The target is a putative glutathione-dependent formaldehyde-activating enzyme (GFA) from Betaproteobacteria, or possibly one domain of it. The binding site combines short helical stretches, strand residues and several loops, and the binder is a helical miniprotein of 86 residues.

Target sequence: MLTGGCLCGAVRYRFTGTPSRVSYCHCSQCRRFTGAPVFAAALVARETLVVEGEPREYRSSRHGIRQFCGTCGSSLFFAFDTRADQIEILLGTLDDAADVVPTFHGFDAARIPWFDVKDDLPRHAAMP

Starting binder sequence: NKELIESVKEYIEMMEEYYDEYSPEDMKAATLYYIKKLKKESGDDDDIFDEAYEELEEFEDSSKDLEKALELFVKIFKKLLKHIKK

Folding the sequences together gives this model.
Amino acid sequence: MLTGGCLCGAVRYRFTGTPSRVSYCHCSQCRRFTGAPVFAAALVARETLVVEGEPREYRSSRHGIRQFCGTCGSSLFFAFDTRADQIEILLGTLDDAADVVPTFHGFDAARIPWFDVKDDLPRHAAMP
Amino acid sequence: NKELIESVKEYIEMMEEYYDEYSPEDMKAATLYYIKKLKKESGDDDDIFDEAYEELEEFEDSSKDLEKALELFVKIFKKLLKHIKK
Repeated sequence: MLTGGCLCGAVRYRFTGTPSRVSYCHCSQCRRFTGAPVFAAALVARETLVVEGEPREYRSSRHGIRQFCGTCGSSLFFAFDTRADQIEILLGTLDDAADVVPTFHGFDAARIPWFDVKDDLPRHAAMP
Repeated sequence: NKELIESVKEYIEMMEEYYDEYSPEDMKAATLYYIKKLKKESGDDDDIFDEAYEELEEFEDSSKDLEKALELFVKIFKKLLKHIKK
């Protein structure tokens, strides 16, 4: 079981089970959502996630929903409503992220050139 | 090169469904990557690839017209994939 939350503690969460995907995304939308040079998230079954508090929502596209804390601004979750059984948890909001390790880079074609993680992971031009 | 062709088809499907979740400039960057990789792995020097580069470079990614971006990028790939399938 893993736990996390926003900076101020107004939104907390826990989840059980194993993420089906853990990845980086370098796309510009994800960078703006996080305010960091890269987005990193774990894709989990929504039924395994319990959230306490009320994150705010931003509908970023016809299908994309990005959630954040309305009090402190922390970016927390991302989901497509076409895949309602799944949700991404941003790794930077985990209390302990040490064993939740990305296995690939998505949208590496949009990566900021000066930000290059030294690894041997697969790099996809878009999302696989 | 069957794996690459499948990756390109998956990218087209992603664009058709989720184009408005990504910026035109990010899609252009991914599109350029796949055009280059298709040319390299095909070993084909047909000018269709140079024409694709030119069409892509003339697209202004600041246009904000996501539907025109989608139409162009998908059109480019359909031409290239048809050419390669021979």

All structures and effects described here come from modelling, and none has been checked by experiment. Every edit is in the binder, and each variant is built on, and compared with, the best design so far.

## Positions 14, 18 and 30

What do M14F, Y18D and A30D do together? In the binder's first helix, Met14 rests on the target's Phe107, while Tyr18 lies against its His63 and Phe80 and hydrogen-bonds to its Thr82. Ala30, in the second helix, meets the target's Ala125.

The combination is computed to be strongly unfavorable, and the model cannot place the binder reliably. A charge pressed against the nonpolar target Ala125 could be costly, but the edits cannot be judged separately.

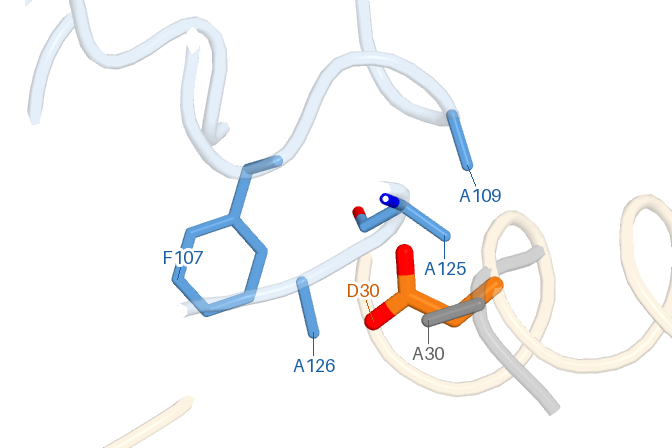
A30D near target Phe107, Ala109, Ala125 and Ala126, with the old side chain gray, the new one orange and target residues blue. In every panel, a dashed line is a polar contact in that particular model; a bond that most other predictions lack is treated as absent in the text.

## Positions 18, 21 and 23

How does Y18Q fare with E21R and S23N? Tyr18 touches the target's His63, Phe80 and Thr82. Glu21, ending the first helix, hydrogen-bonds to target Ser60 and Ser61, lies against Phe78 and Phe80, and forms a salt bridge with Arg66. Ser23, in the following loop, hydrogen-bonds to target Ser28.

This variant comes out far behind in the prediction. The binder shifts, Gln18 has no lasting contact, and Asn23 meets target Gln29. Arg21 still reaches target Phe80 but sits near Arg83, so repulsion may contribute.

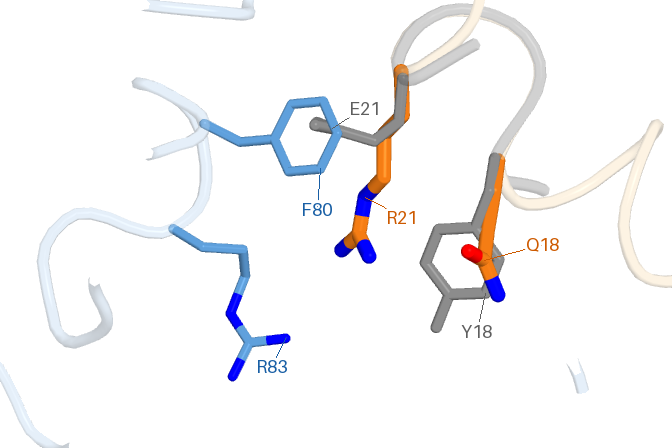
E21R and Y18Q near target Phe80 and Arg83, with the old binder superimposed on the new pose.

## Positions 26, 30 and 33

What follows from D26H, A30W and Y33F in the second helix? Asp26 nestles against the target's Cys27, Phe107 and Ala110 and hydrogen-bonds to both the side chain and backbone of its Ser28. Binder Ala30 and Tyr33 rest on target Ala125.

These edits are predicted to impair binding severely, and no trustworthy pose emerges. Tryptophan may be too large for an alanine's space, and histidine may not reproduce the aspartate's hydrogen bonds.

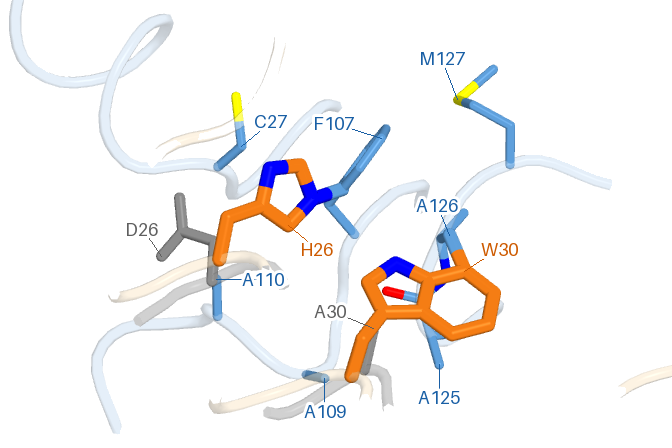
D26H and A30W near target Cys27, Phe107, Ala110 and Ala125.

## Positions 16, 22 and 34

What is the effect of E16Q, Y22H and Y34Q? Glu16 only grazes the target's Arg62, the loop residue Tyr22 covers its Cys27 and Phe107, and Tyr34 leans on its Ala125.

The set is predicted to be very harmful. Gln16 has no stable partner, His22 keeps only target Phe107, and Gln34 hardly reaches target Ala125. Trading two tyrosines for smaller, more polar residues probably thins the nonpolar packing.

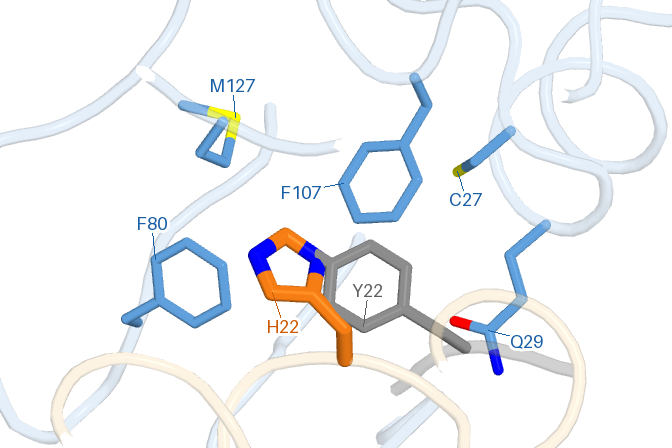
Y22H near target Cys27, Gln29, Phe80 and Phe107.

## Positions 11, 16 and 17

How does the first helix respond to Y11N, E16R and E17A? Tyr11 rests on the target's Ala126. Glu16 brushes target Arg62, to which Glu17 makes a backbone hydrogen bond.

The edits are predicted to be harmless, though no gain, and are not kept. Asn11 just skims target Ala126, and Arg16 and Ala17 hold no contact. Binder Glu21 gains hydrogen bonds to target Gln29 and His63, which may offset these losses.

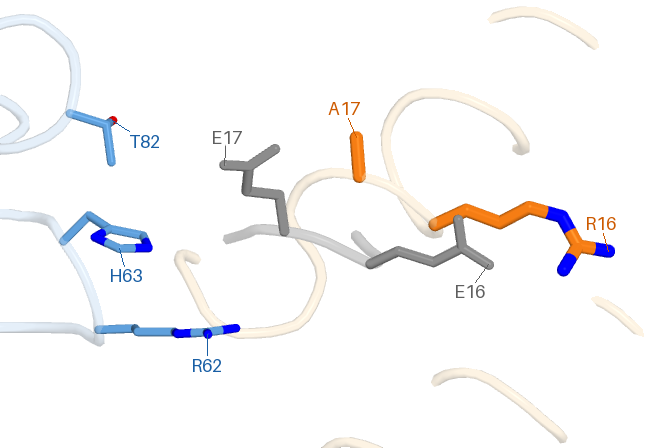
E17A and E16R near target Arg62, His63 and Thr82.

## Positions 18, 21 and 26

What happens with Y18F, E21S and D26N? Tyr18 contacts the target's His63, Phe80 and Thr82, Glu21 bonds to its Ser60, Ser61 and Arg66, and Asp26 bonds to its Ser28.

The prediction puts this variant far behind. Phe18 loses touch with the target, and Ser21 keeps contact with target Ser61 and Phe80 but has no salt bridge. Asn26 preserves the bonds to target Ser28, so the cost may lie in the first helix or in removing two negative charges.

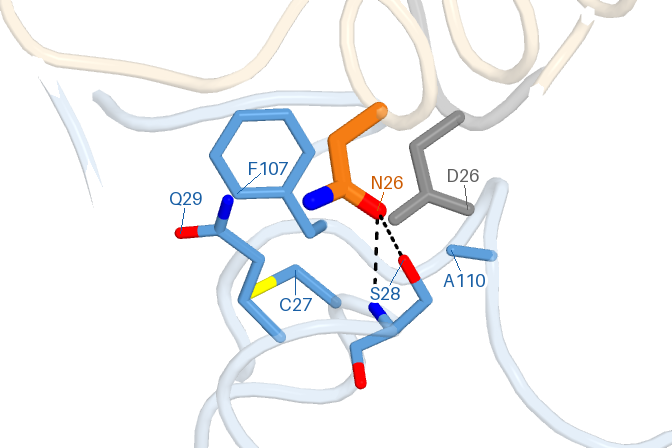
D26N near target Cys27, Ser28, Phe107 and Ala110.

## Positions 19, 21 and 30

Where do Y19Q, E21P and A30R lead? Tyr19 lies against the target's Arg62, Glu21 bonds to its Ser60, Ser61 and Arg66, and Ala30 sits on its Ala125.

The result is computed to be highly unfavorable, with the binder's placement left uncertain. Proline cannot make the glutamate's side-chain bonds and may distort the helix end, while arginine brings bulk and charge to position 30.

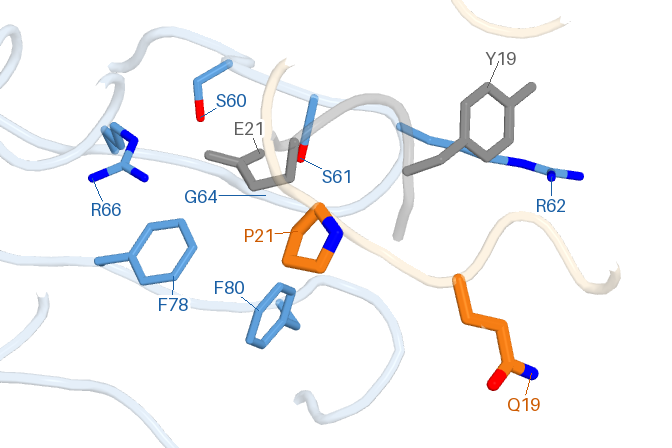
E21P and Y19Q near target Ser60, Ser61, Arg62, Arg66 and Phe80.

## Positions 21, 23 and 84

What about E21D, S23E and I84L? Glu21 reaches the target's Ser60, Ser61, Arg66, Phe78 and Phe80, and Ser23 bonds to its Ser28. Ile84, in the fourth helix, is away from the interface.

This variant is predicted to improve binding, and all three edits are carried forward. Asp21 hydrogen-bonds to target Ser61 and His63, to the backbone of Arg62 and His63, and through its own backbone to Gln29, while still touching Phe80. Glu23 bonds to target Gln29, and Leu84 makes no contact. Binder Asp20 also gains a backbone-to-backbone bond with target Arg62. The shorter acid seems to fit this target loop closely, although no variant tests it alone.

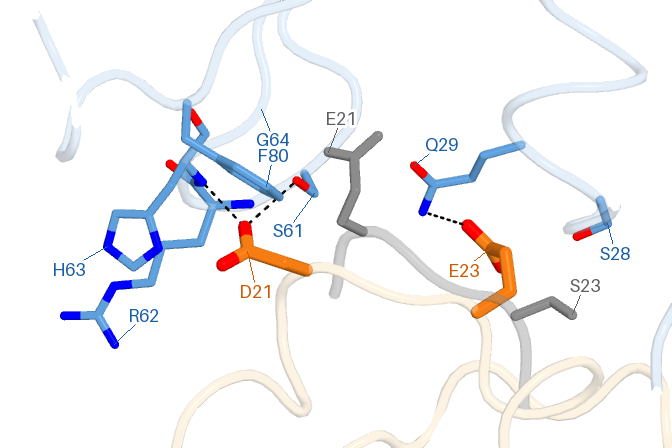
E21D and S23E near target Gln29, Ser61, Arg62, His63 and Phe80.

## Positions 21, 23 and 26

What comes of D21Y, E23T and D26F? Asp21 bonds to the target's Ser61–His63 loop, Glu23 to its Gln29 and Asp26 to its Ser28.

These edits are predicted to be very harmful, and the model finds no dependable binding arrangement. Aromatic rings in place of both aspartates probably crowd the site and remove its hydrogen-bonding partners.

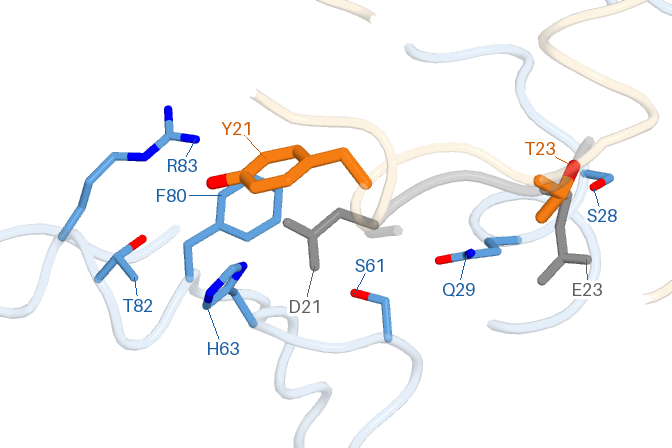
D21Y and E23T near target Gln29, Ser61, His63 and Phe80, with the variant overlaid on the earlier pose.

## Positions 22, 23 and 26

How do Y22F, E23Q and D26L compare? Tyr22 rests on the target's Phe107 and Glu23 bonds to its Gln29. Asp26 touches its Cys27 and Phe107 and bonds to its Ser28.

They come out far behind in the prediction, without a credible pose. The first two edits are chemically mild, which casts suspicion on leucine, whose side chain cannot hydrogen-bond to target Ser28.

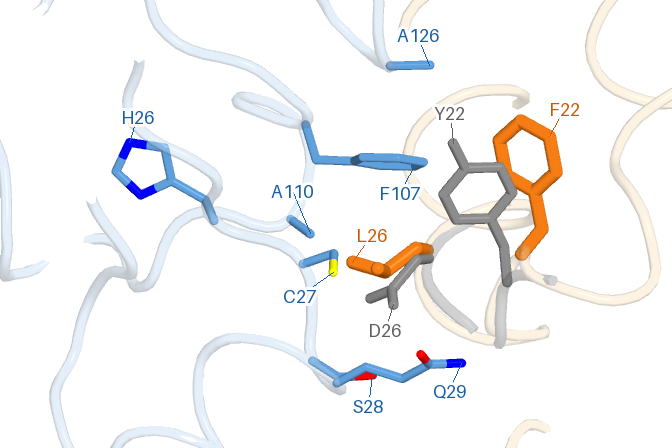
D26L and Y22F near target Cys27, Ser28 and Phe107, with the variant overlaid on the earlier pose.

## Positions 21, 26 and 34

What do D21E, D26G and Y34E bring? Asp21 holds the target's Ser61–His63 loop, Asp26 holds its Ser28, and Tyr34 lies on its Ala125.

The model predicts that they greatly impair binding and cannot settle on a pose. Glu21 gave a defined complex in the starting design, so the likelier causes are the lost side chain at 26 and the new charge at 34.

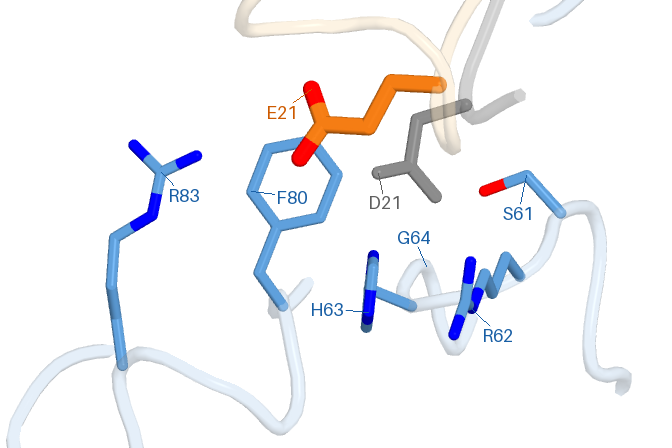
D21E near target Ser61, Arg62, His63 and Phe80, with the variant overlaid on the earlier pose.

## Positions 18, 25 and 29

What changes with Y18E, E25D and A29P? Tyr18 now only brushes the target's Arg83. Early in the second helix, Glu25 hydrogen-bonds to target Ser28 and pairs with Arg32, while binder Ala29 touches target Ala109.

This set is computed to be unfavorable. Glu18 gains a salt bridge to target Arg83, and Pro29 touches target Ala109 and Ala110, but Asp25 loses the glutamate's contacts. Its shorter reach, or strain from proline in a helix, may outweigh the gains.

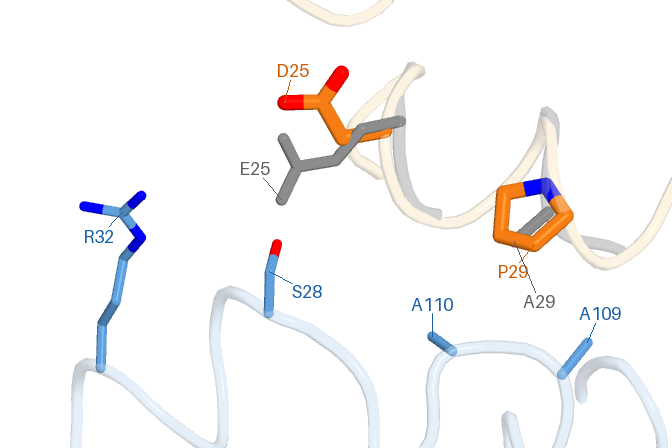
A29P and E25D near target Ser28, Arg32, Ala109 and Ala110.

## Positions 14, 52 and 56

How does M14F fare alongside A52G and L56V? Met14 by now scarcely reaches the target's Ala126. Ala52 and Leu56, in the third helix, have no lasting target contact.

The variant comes out ahead in the prediction and becomes the best design so far. Phe14 spreads across target Phe107, Ala126 and Met127, while Gly52 and Val56 stay clear. A broad ring suits this nonpolar patch and plausibly explains the gain. Its earlier poor showing may reflect Y18D and A30D, or the different background.

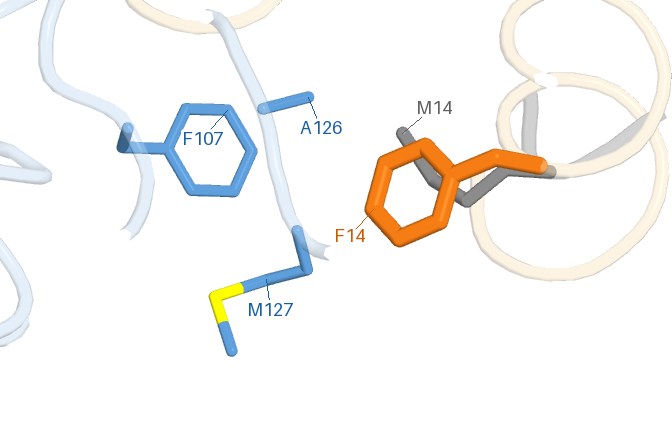
M14F near target Phe107, Ala126 and Met127.

## Positions 7, 54 and 66

What is the result of S7E, E54K and L66K? The original residues lie in the binder's first, third and fourth helices, and none holds a contact with the target.

The edits are predicted to be helpful and are all kept. Glu7 and Lys54 remain off the interface, and Lys66 only grazes target Ser61. The contacts do not explain this gain.

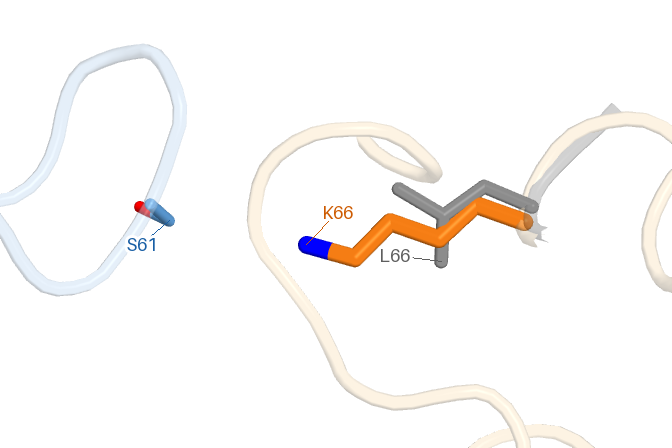
L66K near target Ser61.

## Positions 11, 28 and 61

What do Y11M, K28V and D61K do? Tyr11 rests on the target's Ala126, while the binder's Lys28, in the second helix, and Asp61, in a loop, have no regular target partner.

A strongly unfavorable effect is computed. Met11 still touches target Ala126, and the other two remain out of contact. However, binder Phe14 leaves target Phe107 and Ala126, and Asp20 loses its backbone bond to target Arg62. The edits may act indirectly, by changing how the first helix sits.

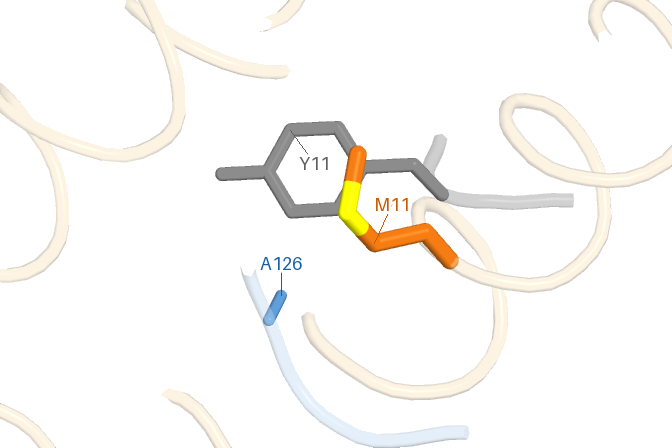
Y11M near target Ala126.

## Positions 11, 14 and 21

How do Y11D, F14P and D21T turn out? Tyr11 touches the target's Ala126, Phe14 covers its Phe107, Ala126 and Met127, and Asp21 bonds to its Ser61–His63 loop.

They are predicted to impair binding substantially. Asp11 bonds to target His124, and Pro14 meets only target Met127 and Pro128. Thr21 keeps target Gln29 and Phe80 but loses the bonds to the loop. That loss and a proline in mid-helix are both plausible causes.

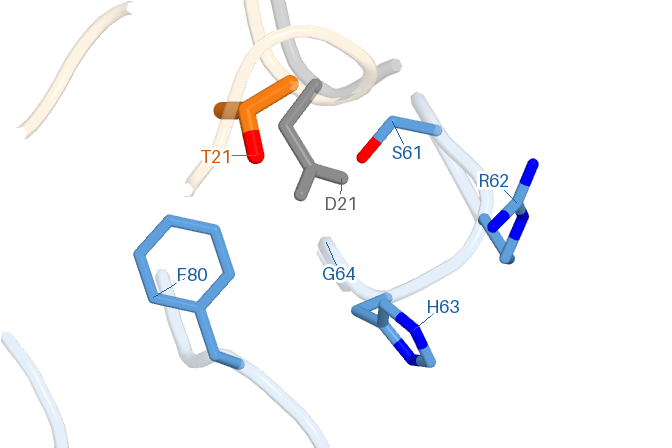
D21T near target Ser61, Arg62, His63 and Phe80.

## Positions 14, 23 and 33

What follows from F14L, E23A and Y33F? Phe14 lies on the target's Phe107, Ala126 and Met127, Glu23 against its Gln29, and Tyr33 on its Ala125.

The variant comes out level in the prediction and is not adopted. Ala23 and Phe33 keep the same partners, suggesting that the charge at 23 and the hydroxyl at 33 are dispensable. Leu14 hardly touches target Met127, so the ring's broad contact does not appear essential either.

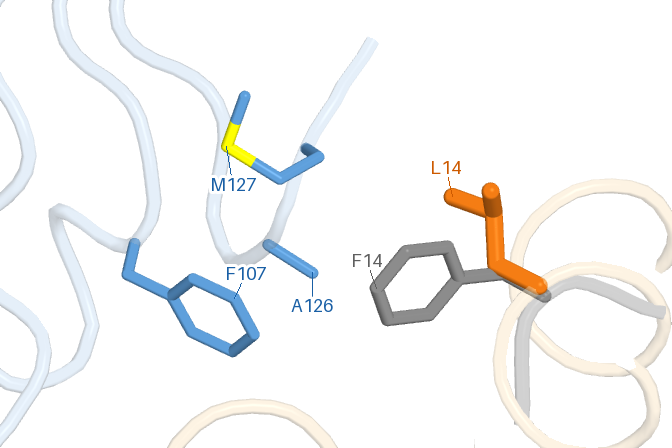
F14L near target Phe107, Ala126 and Met127.

## Positions 21, 29 and 30

What happens with D21Q, A29Y and A30Y? Asp21 bonds to the target's Ser61–His63 loop. The binder's Ala29 faces target Ala109 and Ala110, and its Ala30 faces target Ala125.

The edits are predicted to be severely harmful, leaving no reliable model of the complex. Two tyrosines probably cannot fit where the second helix lies so close, and glutamine lacks the aspartate's charge and short reach.

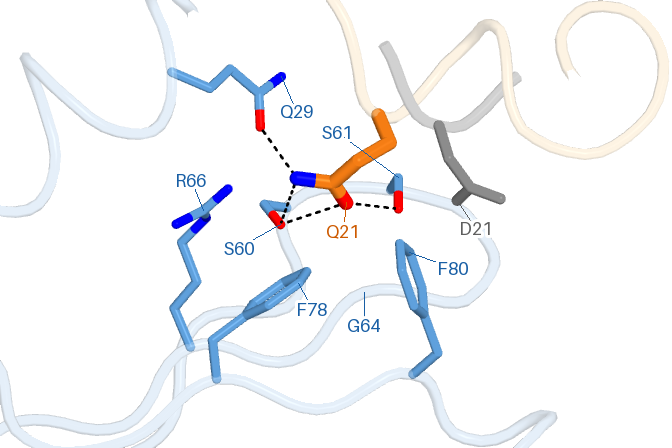
D21Q near target Gln29, Ser61, Arg66 and Phe80.

## Positions 34, 61 and 85

What is the effect of Y34L, D61K and K85E? Tyr34 leans on the target's Ala125, while the binder's Asp61 and Lys85 lie outside the interface.

This variant falls behind in the prediction. Leu34 only skims target Ala125, and Lys61 and Glu85 make no contact. Binder Asp20 also loses its backbone bond to target Arg62. Reduced packing at 34 may matter, but D61K appeared in an earlier losing variant too and could share the blame.

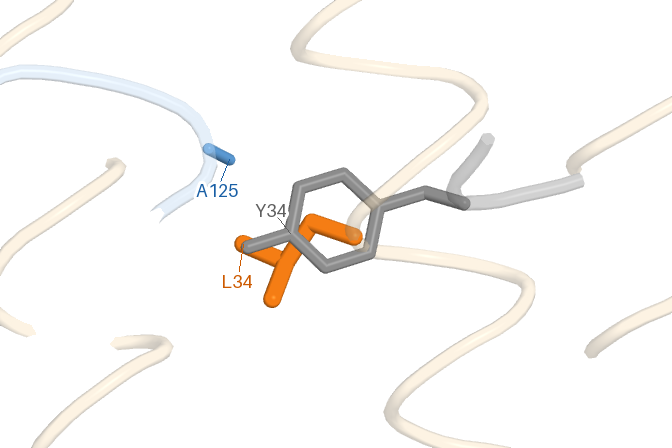
Y34L near target Ala125.

## What the predictions favor

The best design overall carries S7E, M14F, E21D, S23E, A52G, E54K, L56V, L66K and I84L. It comes out far ahead of the start in the prediction, and its interface is modelled with confidence.

Final binder sequence: NKELIEEVKEYIEFMEEYYDDYEPEDMKAATLYYIKKLKKESGDDDDIFDEGYKEVEEFEDSSKDKEKALELFVKIFKKLLKHLKK

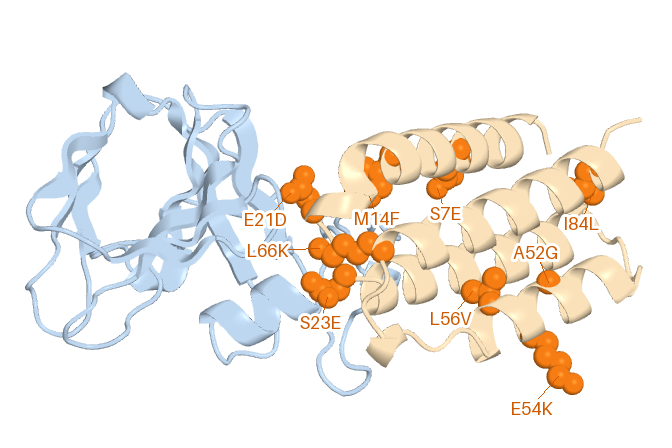
The final complex, with the target pale blue, the binder pale orange and side chains that differ from the start as orange spheres.

Because edits always came in groups, the preferences at single positions are inferences. The predictions favor acidic residues around the turn between the binder's first two helices. Asp20 pairs with target Arg62, Asp21 bonds to the target's Ser61–His63 loop, and Asp26 bonds to target Ser28, with Glu25 beside it. Every variant replacing Asp21 or Asp26 falls far behind.

On the target's nonpolar patch, the predictions favor a hydrophobic residue at binder position 14, with phenylalanine making the broadest contact. Binder Tyr22 and Met27 also cover target Phe107. Small alanines at 29 and 30 let the second helix approach target Ala109, Ala110 and Ala125, and aromatic rings at 33 and 34 lie against that same Ala125. Binder positions 11, 16, 17 and 23 appear more forgiving.

The changes to avoid, by these predictions, are bulk or charge at binder position 30, a positive charge at 21, nonpolar replacements at 26, smaller side chains at 34, and prolines in the contacting helices.